The surface covered by this nanobody lies on a bacterial helix-turn-helix transcriptional regulator, where the start of the chain, neighbouring helices and a short strand come together. All structures here are computed rather than measured, as is every judgment that binding rises, falls or holds.

The target: MTDTVRDIFLAFVRVHILYHAAHERIFGAGMAEELGRHGYTLSPGTLYPLLHRLELEGLLVSESEVVGGKVRKYYVATDRGREVLAEIRPKLSELVGEALPHEPNAAARTKSSRTTRR

The starting nanobody: QVQLQESGGGLVQAGGSLRLSCAASGRTDDVAVMGWFRQAPGKEREFVTAIIWGSGRTNYADSVKGRFTISRDNAKNTAYLQMNSLKPEDTAVYYCAGSDIAIGWSVSSFRYWGQGTQVTVSS

Co-folded model of the target and the binder:
Amino acid sequence: MTDTVRDIFLAFVRVHILYHAAHERIFGAGMAEELGRHGYTLSPGTLYPLLHRLELEGLLVSESEVVGGKVRKYYVATDRGREVLAEIRPKLSELVGEALPHEPNAAARTKSSRTTRR
Amino acid sequence: QVQLQESGGGLVQAGGSLRLSCAASGRTDDVAVMGWFRQAPGKEREFVTAIIWGSGRTNYADSVKGRFTISRDNAKNTAYLQMNSLKPEDTAVYYCAGSDIAIGWSVSSFRYWGQGTQVTVSS
């Protein structure tokens, strides 16, 4: 796996993280499990720095909570994180239309890509 | 940042067994998956088996199912490949492989590679 191929898949991983953090609050271990359901298993040395960087960039916020006597860190998307996710959606729709064979809805994607502003 | 070192290759008669080892060193927190590929002369490198490091979930190529078993020792950062009922068509250079992301089972899905160990199965 080249650095470029890795970066492409980690971009998809970041979009999954934003999506789940925008729809629920989620702990680090819960995020790892959720990514695994989407076919991404990340090492701890890759996942946790990814989460930390998203927080430093203002896309996630974390808070600590005591659960069963243990301190646990959970993540939620910020308003900026939700804005970024909304900006990504039309680009994903356009990409799906070009990257996947036999896409049935090319006209809708073309129109959508022309009008995406947010 | 992750180095892989294979050992255990050699010459064995058909029907015999071998056990390969692959030790990971360096930044072993960057290991999500380890596995084995093989390359016979004049052929492309092909997937044999892999193990997801955290869960222990395994995947096997159809050609080796029931004969080969992958396992791990997390404390030693080492994967093992037990090869039983060996056949002449198992003759290849065996490469240990790993990655910090498990996304698939192709050569392009793995980042870390050992130098390979020869396995020769004589009839």
């Amino acid at each position: 796996m080249t650095d470029t191929v890795r970066d492409i898949f980690l971009a998809f991983v970041r979009v999954h993280i934003l999506y789940h953090a925008a729809h629920e609050r989620i702990f680090g271990a819960g995020m790892a499990e959720e990514l695994g359901r989407h076919g991404y298993t990340l090492s701890p040395g890759t996942l946790y720095p990814l989460l930390h960087r998203l927080e430093l960039e203002g896309l996630l916020v974390s808070e600590s909570e005591v659960v069963g006597g243990k301190v646990r860190k959970y993540y939620v998307a910020t308003d900026r994180g939700r804005e970024v996710l909304a900006e990504i959606r039309p680009k994903l729709s356009e990409l799906v239309g070009e990257a996947l064979p036999h896409e049935p809805n090319a006209a809708a994607r073309t129109k959508s890509s022309r009008t995406t502003r947010r | 940042q992750v180095q892989l070192q294979e050992s255990g290759g050699g010459l064995v008669q058909a029907g015999g067994s071998l056990r390969l080892s692959c030790a990971a060193s360096g930044r072993t927190d960057d290991v999500a998956v380890m596995g084995w590929f093989r390359q016979a002369p004049g052929k492309e490198r092909e997937f044999v088996t892999a193990i997801i490091w955290g869960s222990g979930r395994t995947n096997y190529a159809d050609s080796v199912k029931g004969r080969f078993t992958i396992s791990r020792d997390n404390a030693k950062n080492t994967a093992y490949l037990q090869m039983n009922s060996l056949k002449p068509e198992d003759t290849a250079v065996y490469y240990c492989a790993g990655s910090d992301i498990a996304i698939g089972w192709s050569v392009s899905s793995f980042r870390y590679w050992g130098q390979g160990t020869q396995v020769t199965v004589s009839s």

Both chains are numbered sequentially, without an antibody numbering scheme. Each mutant is made from, and compared with, the best design so far, called the parent. Replacements are always in the binder.

In CDR3, S108 grazes the target's M1, while R111 rests against M1 and R6 and forms a salt bridge with D3. Does S108T+R111H weaken the interaction? Yes, it is predicted to. T108 gains a backbone hydrogen bond with M1, but histidine only brushes arginine's former partners, and the lost salt bridge may be the cost.

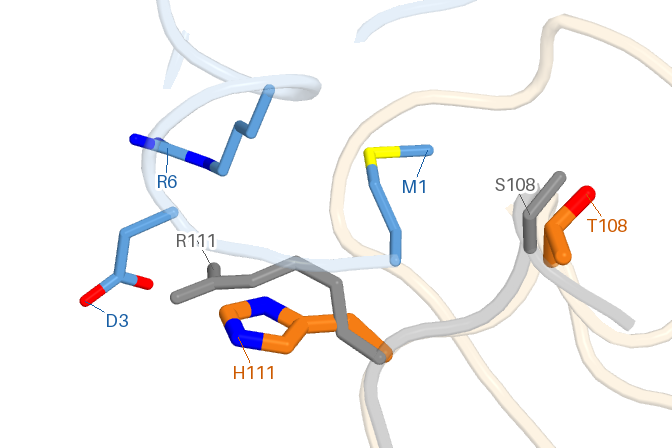
S108T+R111H beside the target's M1, D3 and R6, with old side chains gray, new ones orange and target residues blue. Here and below, any dashes link polar atoms that lie close in one sampled model; the text follows the consensus of the predictions, so the two can differ.

V31 in CDR1 just reaches the target's S43, and G104 in CDR3 has no lasting contact. Is V31I+G104N predicted to bind more strongly? Yes, and it becomes the parent. Both new residues remain as peripheral as the old, so their contacts do not explain the gain.

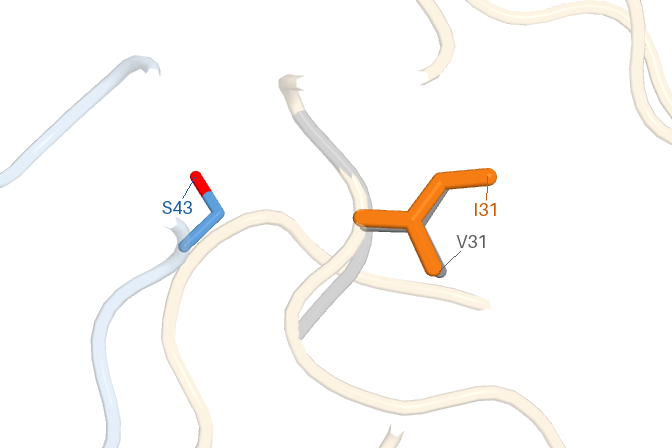
V31I beside the target's S43.

I103 lies against the target's F9 and Y40, and R111 still pairs with D3. Does I103W+R111D retain less affinity than the parent? Yes, far less is predicted. Tryptophan also reaches V5, but D111 keeps only M1, and the backbone hydrogen bonds from binder residues 108 and 110 to M1 disappear. Either the bulky ring or the reversed charge could be responsible.

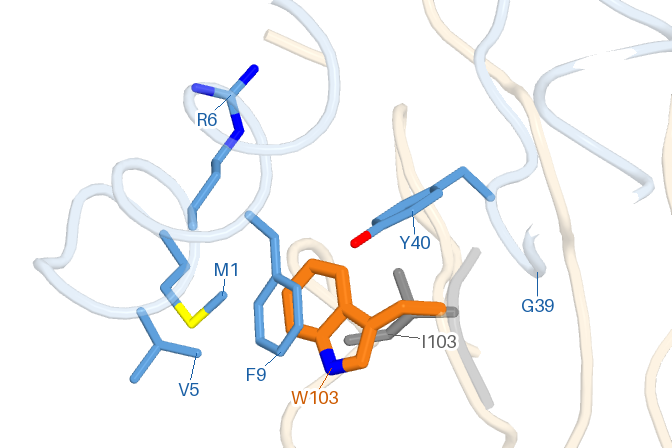
I103W near the target's M1, V5, F9 and Y40.

D30 skims the target's S43, G45 and T46, while I101 contacts M1 and L42. Does binding survive D30N+I101T intact? No, it weakens in the model. N30 sits much as aspartate did, but T101 trades its partners for F9, and the binder's I103 loses Y40. A small polar side chain may suit this greasy surface poorly.

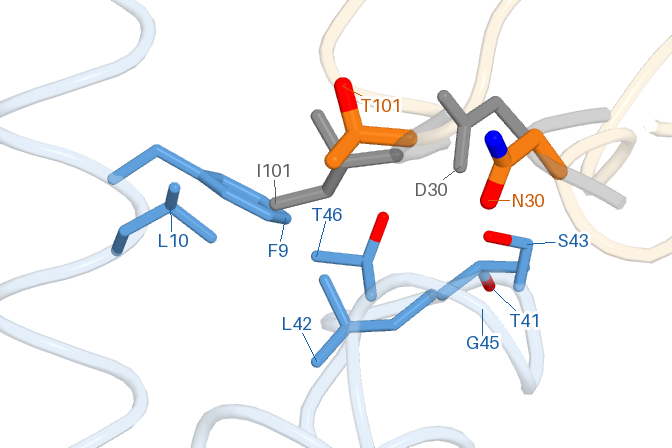
D30N+I101T with the target's F9, L42, S43, G45 and T46.

A32 sits against the target's T41, L42 and S43, and I103 against F9 and Y40. Before A32G+I103F goes on an order sheet, does it hurt binding? Yes, predicted binding suffers. Phenylalanine adds M1 and V5, but glycine hardly reaches alanine's partners, and the R111 salt bridge to D3 goes. Losing alanine's methyl group may outweigh anything the ring adds.

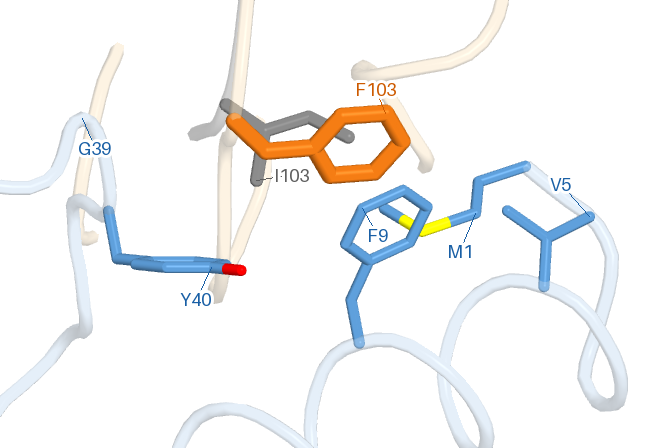
I103F with the target's M1, V5, F9 and Y40.

R111 pairs with the target's D3 but also lies near the like-charged R6. Does R111E leave binding unchanged? No, computed binding falls sharply. Glutamate forms a salt bridge with R6, yet gives up D3 and M1, and the binder's D29 loses its hydrogen bond to S43. In this parent, the new charge pair seems a poor exchange.

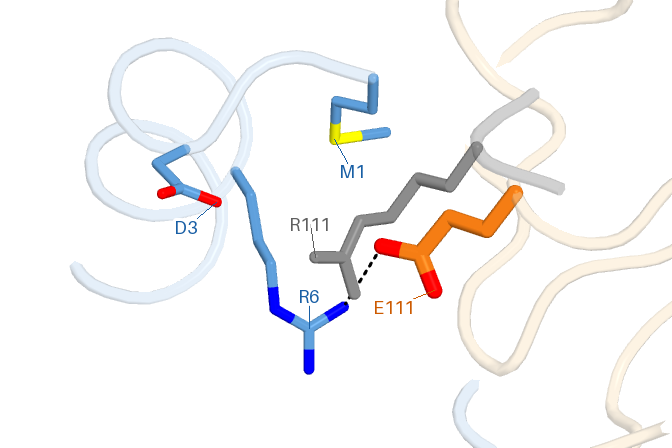
R111E with the target's M1, D3 and R6.

I101 touches the target's M1 and L42. Does I101F weaken the interaction? No, the modelled interaction tightens, making this the parent. The ring keeps both partners and adds R6, F9, L10, V13 and Y40, apparently filling a hydrophobic pocket between helix and strand. That seems to outweigh R111 losing both M1 and its salt bridge to D3.

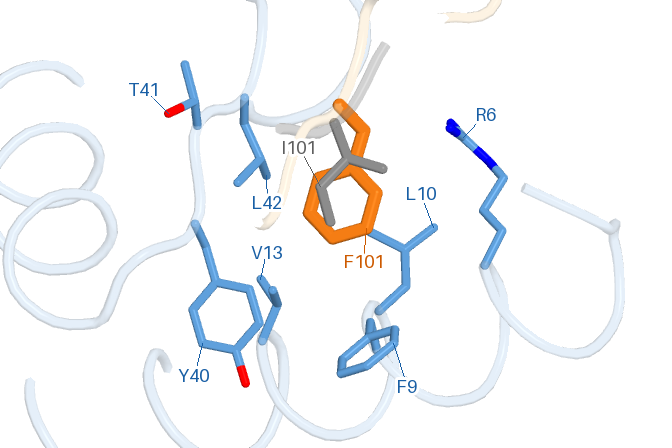
I101F among the target's R6, F9, L10, V13, Y40 and L42.

S108 shares a backbone hydrogen bond with the target's M1. Is S108Q predicted to bind more strongly? No, it appears comparable, and the parent stays. Glutamine keeps the bond, as expected for a contact between main chains.

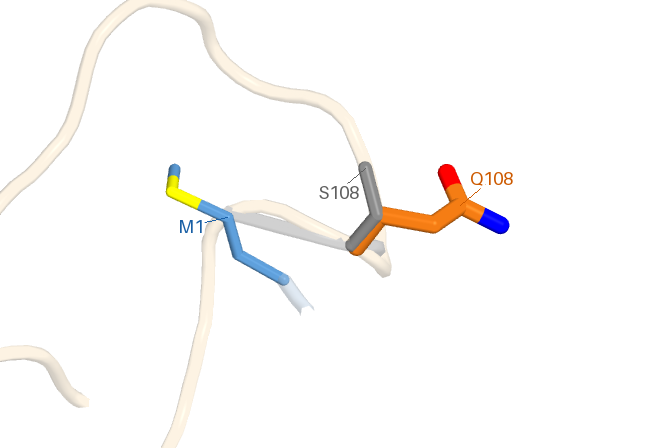
S108Q beside the target's M1.

F101 occupies the pocket, and S109 grazes the target's M1. Does F101Y+S109P retain less affinity? Yes, much less by prediction. Tyrosine holds on to R6 alone, proline makes no stable contact, and S108 loses its bond to M1. A hydroxyl may be unwelcome in the nonpolar pocket, though proline could also distort the loop.

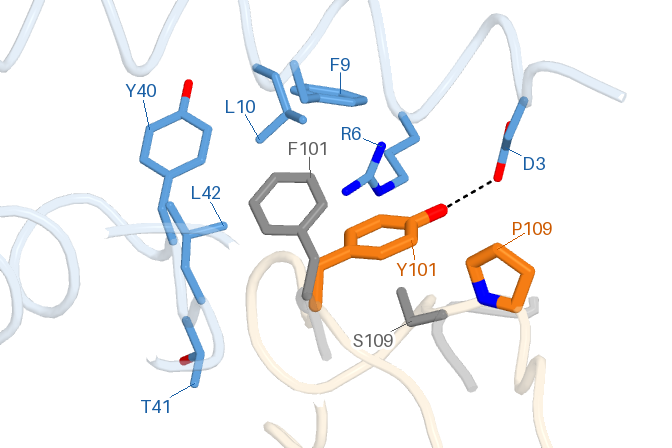
F101Y+S109P with the target's R6, F9, L10, Y40 and L42.

D29 makes backbone-mediated hydrogen bonds with the target's S43 and G45, while R111 is now left with just the like charge of R6 nearby. Does binding survive D29N+R111E intact? Yes, it is predicted to improve, and both replacements are carried forward. N29 keeps the G45 bond only, and E111 lightly touches M1. R111E was costly earlier, but arginine then had a salt bridge to lose. Here the swap may simply relieve repulsion, although D29N could share the credit.

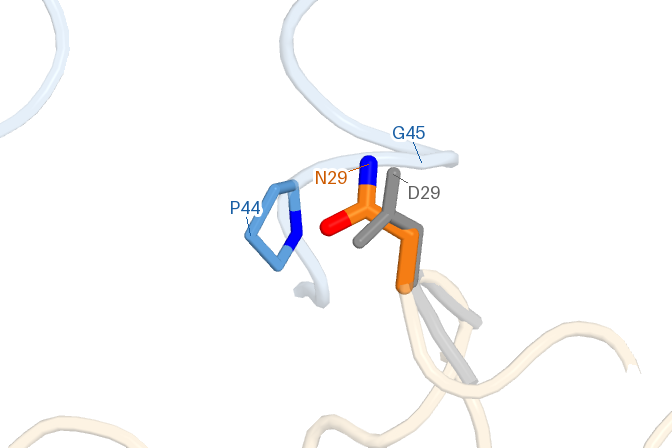
D29N beside the target's P44 and G45.

A102 hydrogen-bonds, backbone to backbone, with the target's T41, and I103 contacts M1, F9 and Y40. Would A102F+I103F hurt binding? Yes, the model says so. F102 keeps the bond and leans on T41, while F103 exchanges M1 for V5 and R6. The binder's F101 and S108 also lose M1, suggesting that the extra bulk shifts the loop.

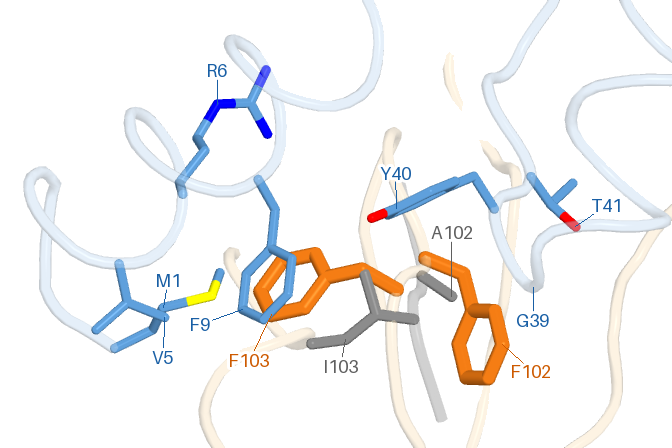
A102F+I103F with the target's V5, R6, F9, Y40 and T41.

I31 brushes the target's S43 and P44, and F101 fills the pocket. Does I31Y+F101K leave binding unchanged? No, predicted binding drops steeply. The mutant cannot be placed reliably on the target, so its contacts are unknown. Burying lysine's charge in a hydrophobic pocket beside R6 is a plausible cause.

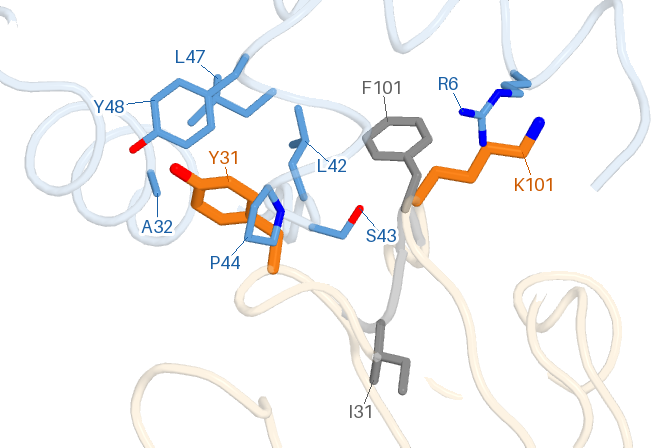
I31Y+F101K laid onto the parent's pose, near the target's R6, L42, S43 and P44.

I52 in CDR2 rests on the target's T41, while S99 in CDR3 has no regular partner. Does I52K+S99G weaken the interaction? No, it is predicted to tighten, and this mutant becomes the parent. Lysine keeps the packing and adds a hydrogen bond to T41, and the binder's N104 gains a backbone bond with G39. G99 makes no steady contact, but its flexibility might help the loop settle.

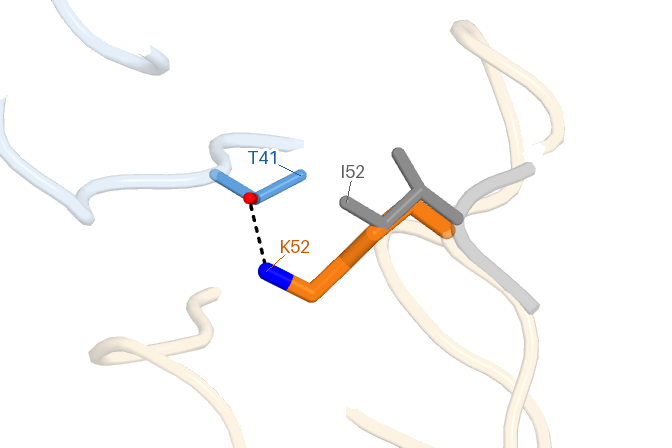
I52K beside the target's T41.

S109 only grazes the target's M1. Is S109M predicted to bind more strongly? No, it looks about the same and is not kept. Methionine packs against M1, perhaps offset by the loss of S108's packing there and of the hydrogen bonds to T41 and G39 from K52 and N104.

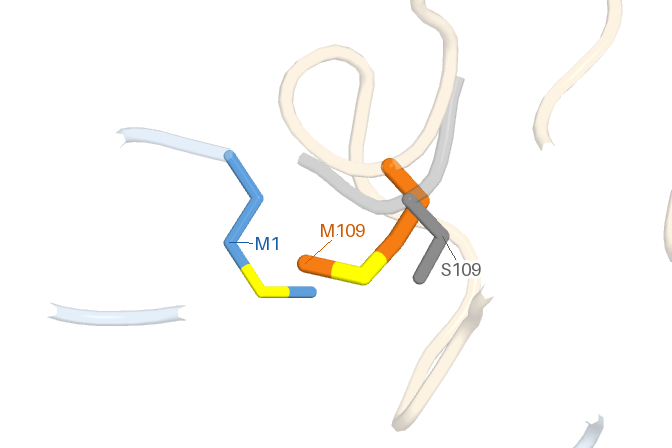
S109M beside the target's M1.

K52 hydrogen-bonds to the target's T41, and F101 spans the pocket. Does K52L+F101T retain less affinity? Yes, far less in the model. Leucine touches T41 but cannot offer a side-chain hydrogen bond, and threonine reaches only L42. The binder's D100 also loses a bond to T46. Emptying the pocket is probably the larger cost.

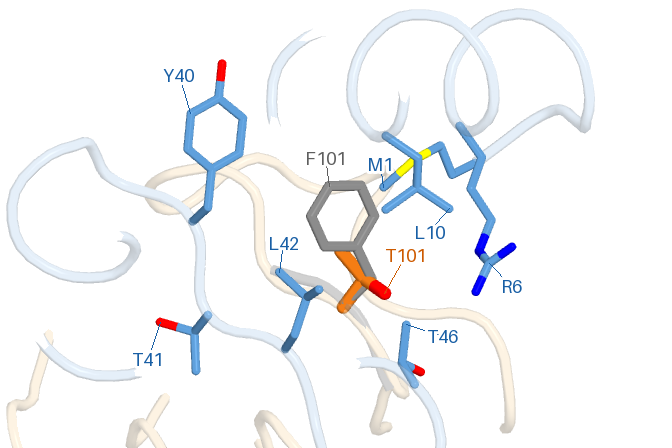
F101T with the target's M1, R6, L10, Y40 and L42.

S108 and E111 now both touch the target's M1 and hydrogen-bond with its backbone. Does binding survive S108L+E111L intact? No, it is expected to weaken. L108 keeps the bond without the packing, and L111 the packing without the bond. Despite methionine's greasy side chain, this end of the target may favor a polar partner.

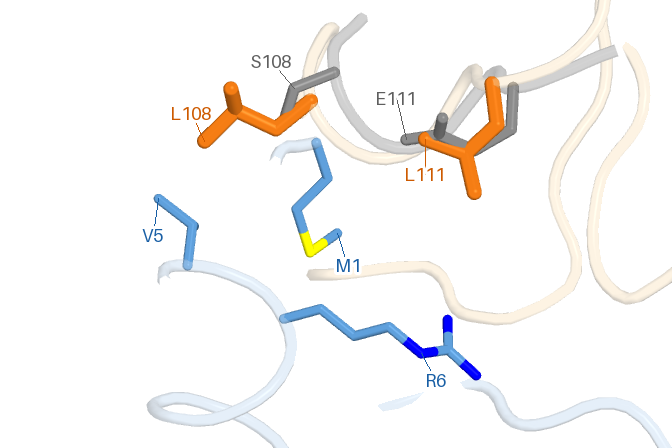
S108L+E111L with the target's M1, V5 and R6.

D100 forms a salt bridge with the target's R6 and hydrogen bonds with S43 and T46, while E111 holds M1. Would D100I+E111F hurt binding? Yes, severely by prediction, and no trustworthy pose emerges. Isoleucine cannot reproduce aspartate's polar network, a likely cause, though the two replacements cannot be separated.

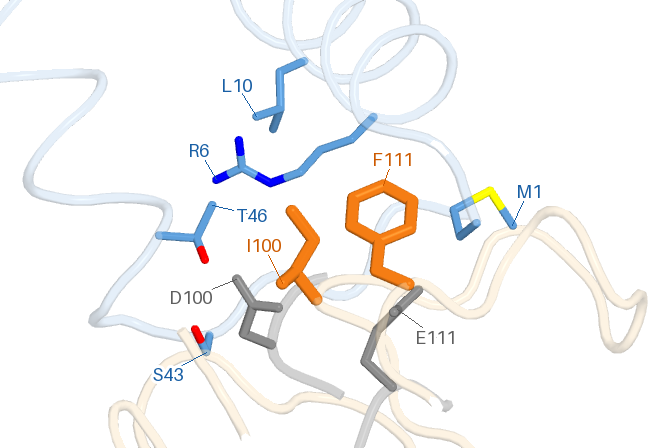
D100I+E111F with the target's M1, R6, S43 and T46.

The best design overall carries D29N+V31I+I52K+S99G+I101F+G104N+R111E. It is predicted to bind far better than the starting nanobody, with a confidently modelled interface.

The final sequence: QVQLQESGGGLVQAGGSLRLSCAASGRTNDIAVMGWFRQAPGKEREFVTAIKWGSGRTNYADSVKGRFTISRDNAKNTAYLQMNSLKPEDTAVYYCAGGDFAINWSVSSFEYWGQGTQVTVSS

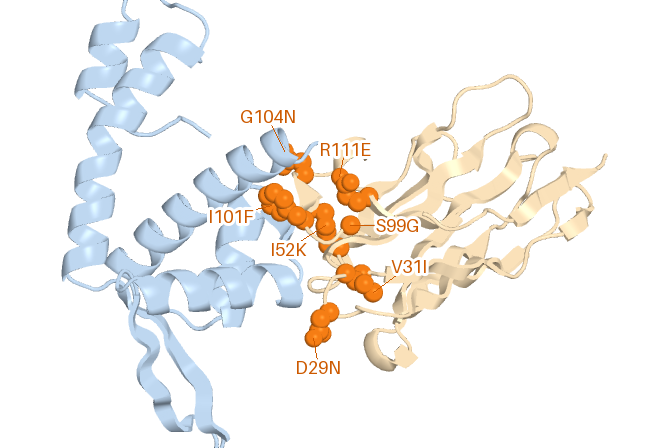
The final complex, with the target pale blue, the binder pale orange and side chains that differ from the start as orange spheres.

What, then, does this target want? The predictions favor phenylalanine at binder position 101, in the pocket lined by the target's F9, L10, V13, Y40 and L42, with aspartate at 100 to engage R6, S43 and T46. Binder backbone at 29, 102, 104 and 108 pairs with the target's G45, T41, G39 and M1, respectively. The best design also keeps alanine at 32 and isoleucine at 103 for packing, and uses lysine at 52 to hydrogen-bond with T41. Glutamate at 111 suits M1, but was favored only alongside F101 and N29.

The predictions discourage polar or charged side chains at 101, aromatics at 103, glycine at 32 and hydrophobic replacements at 100 and 111, though each of these was tried only with a second replacement.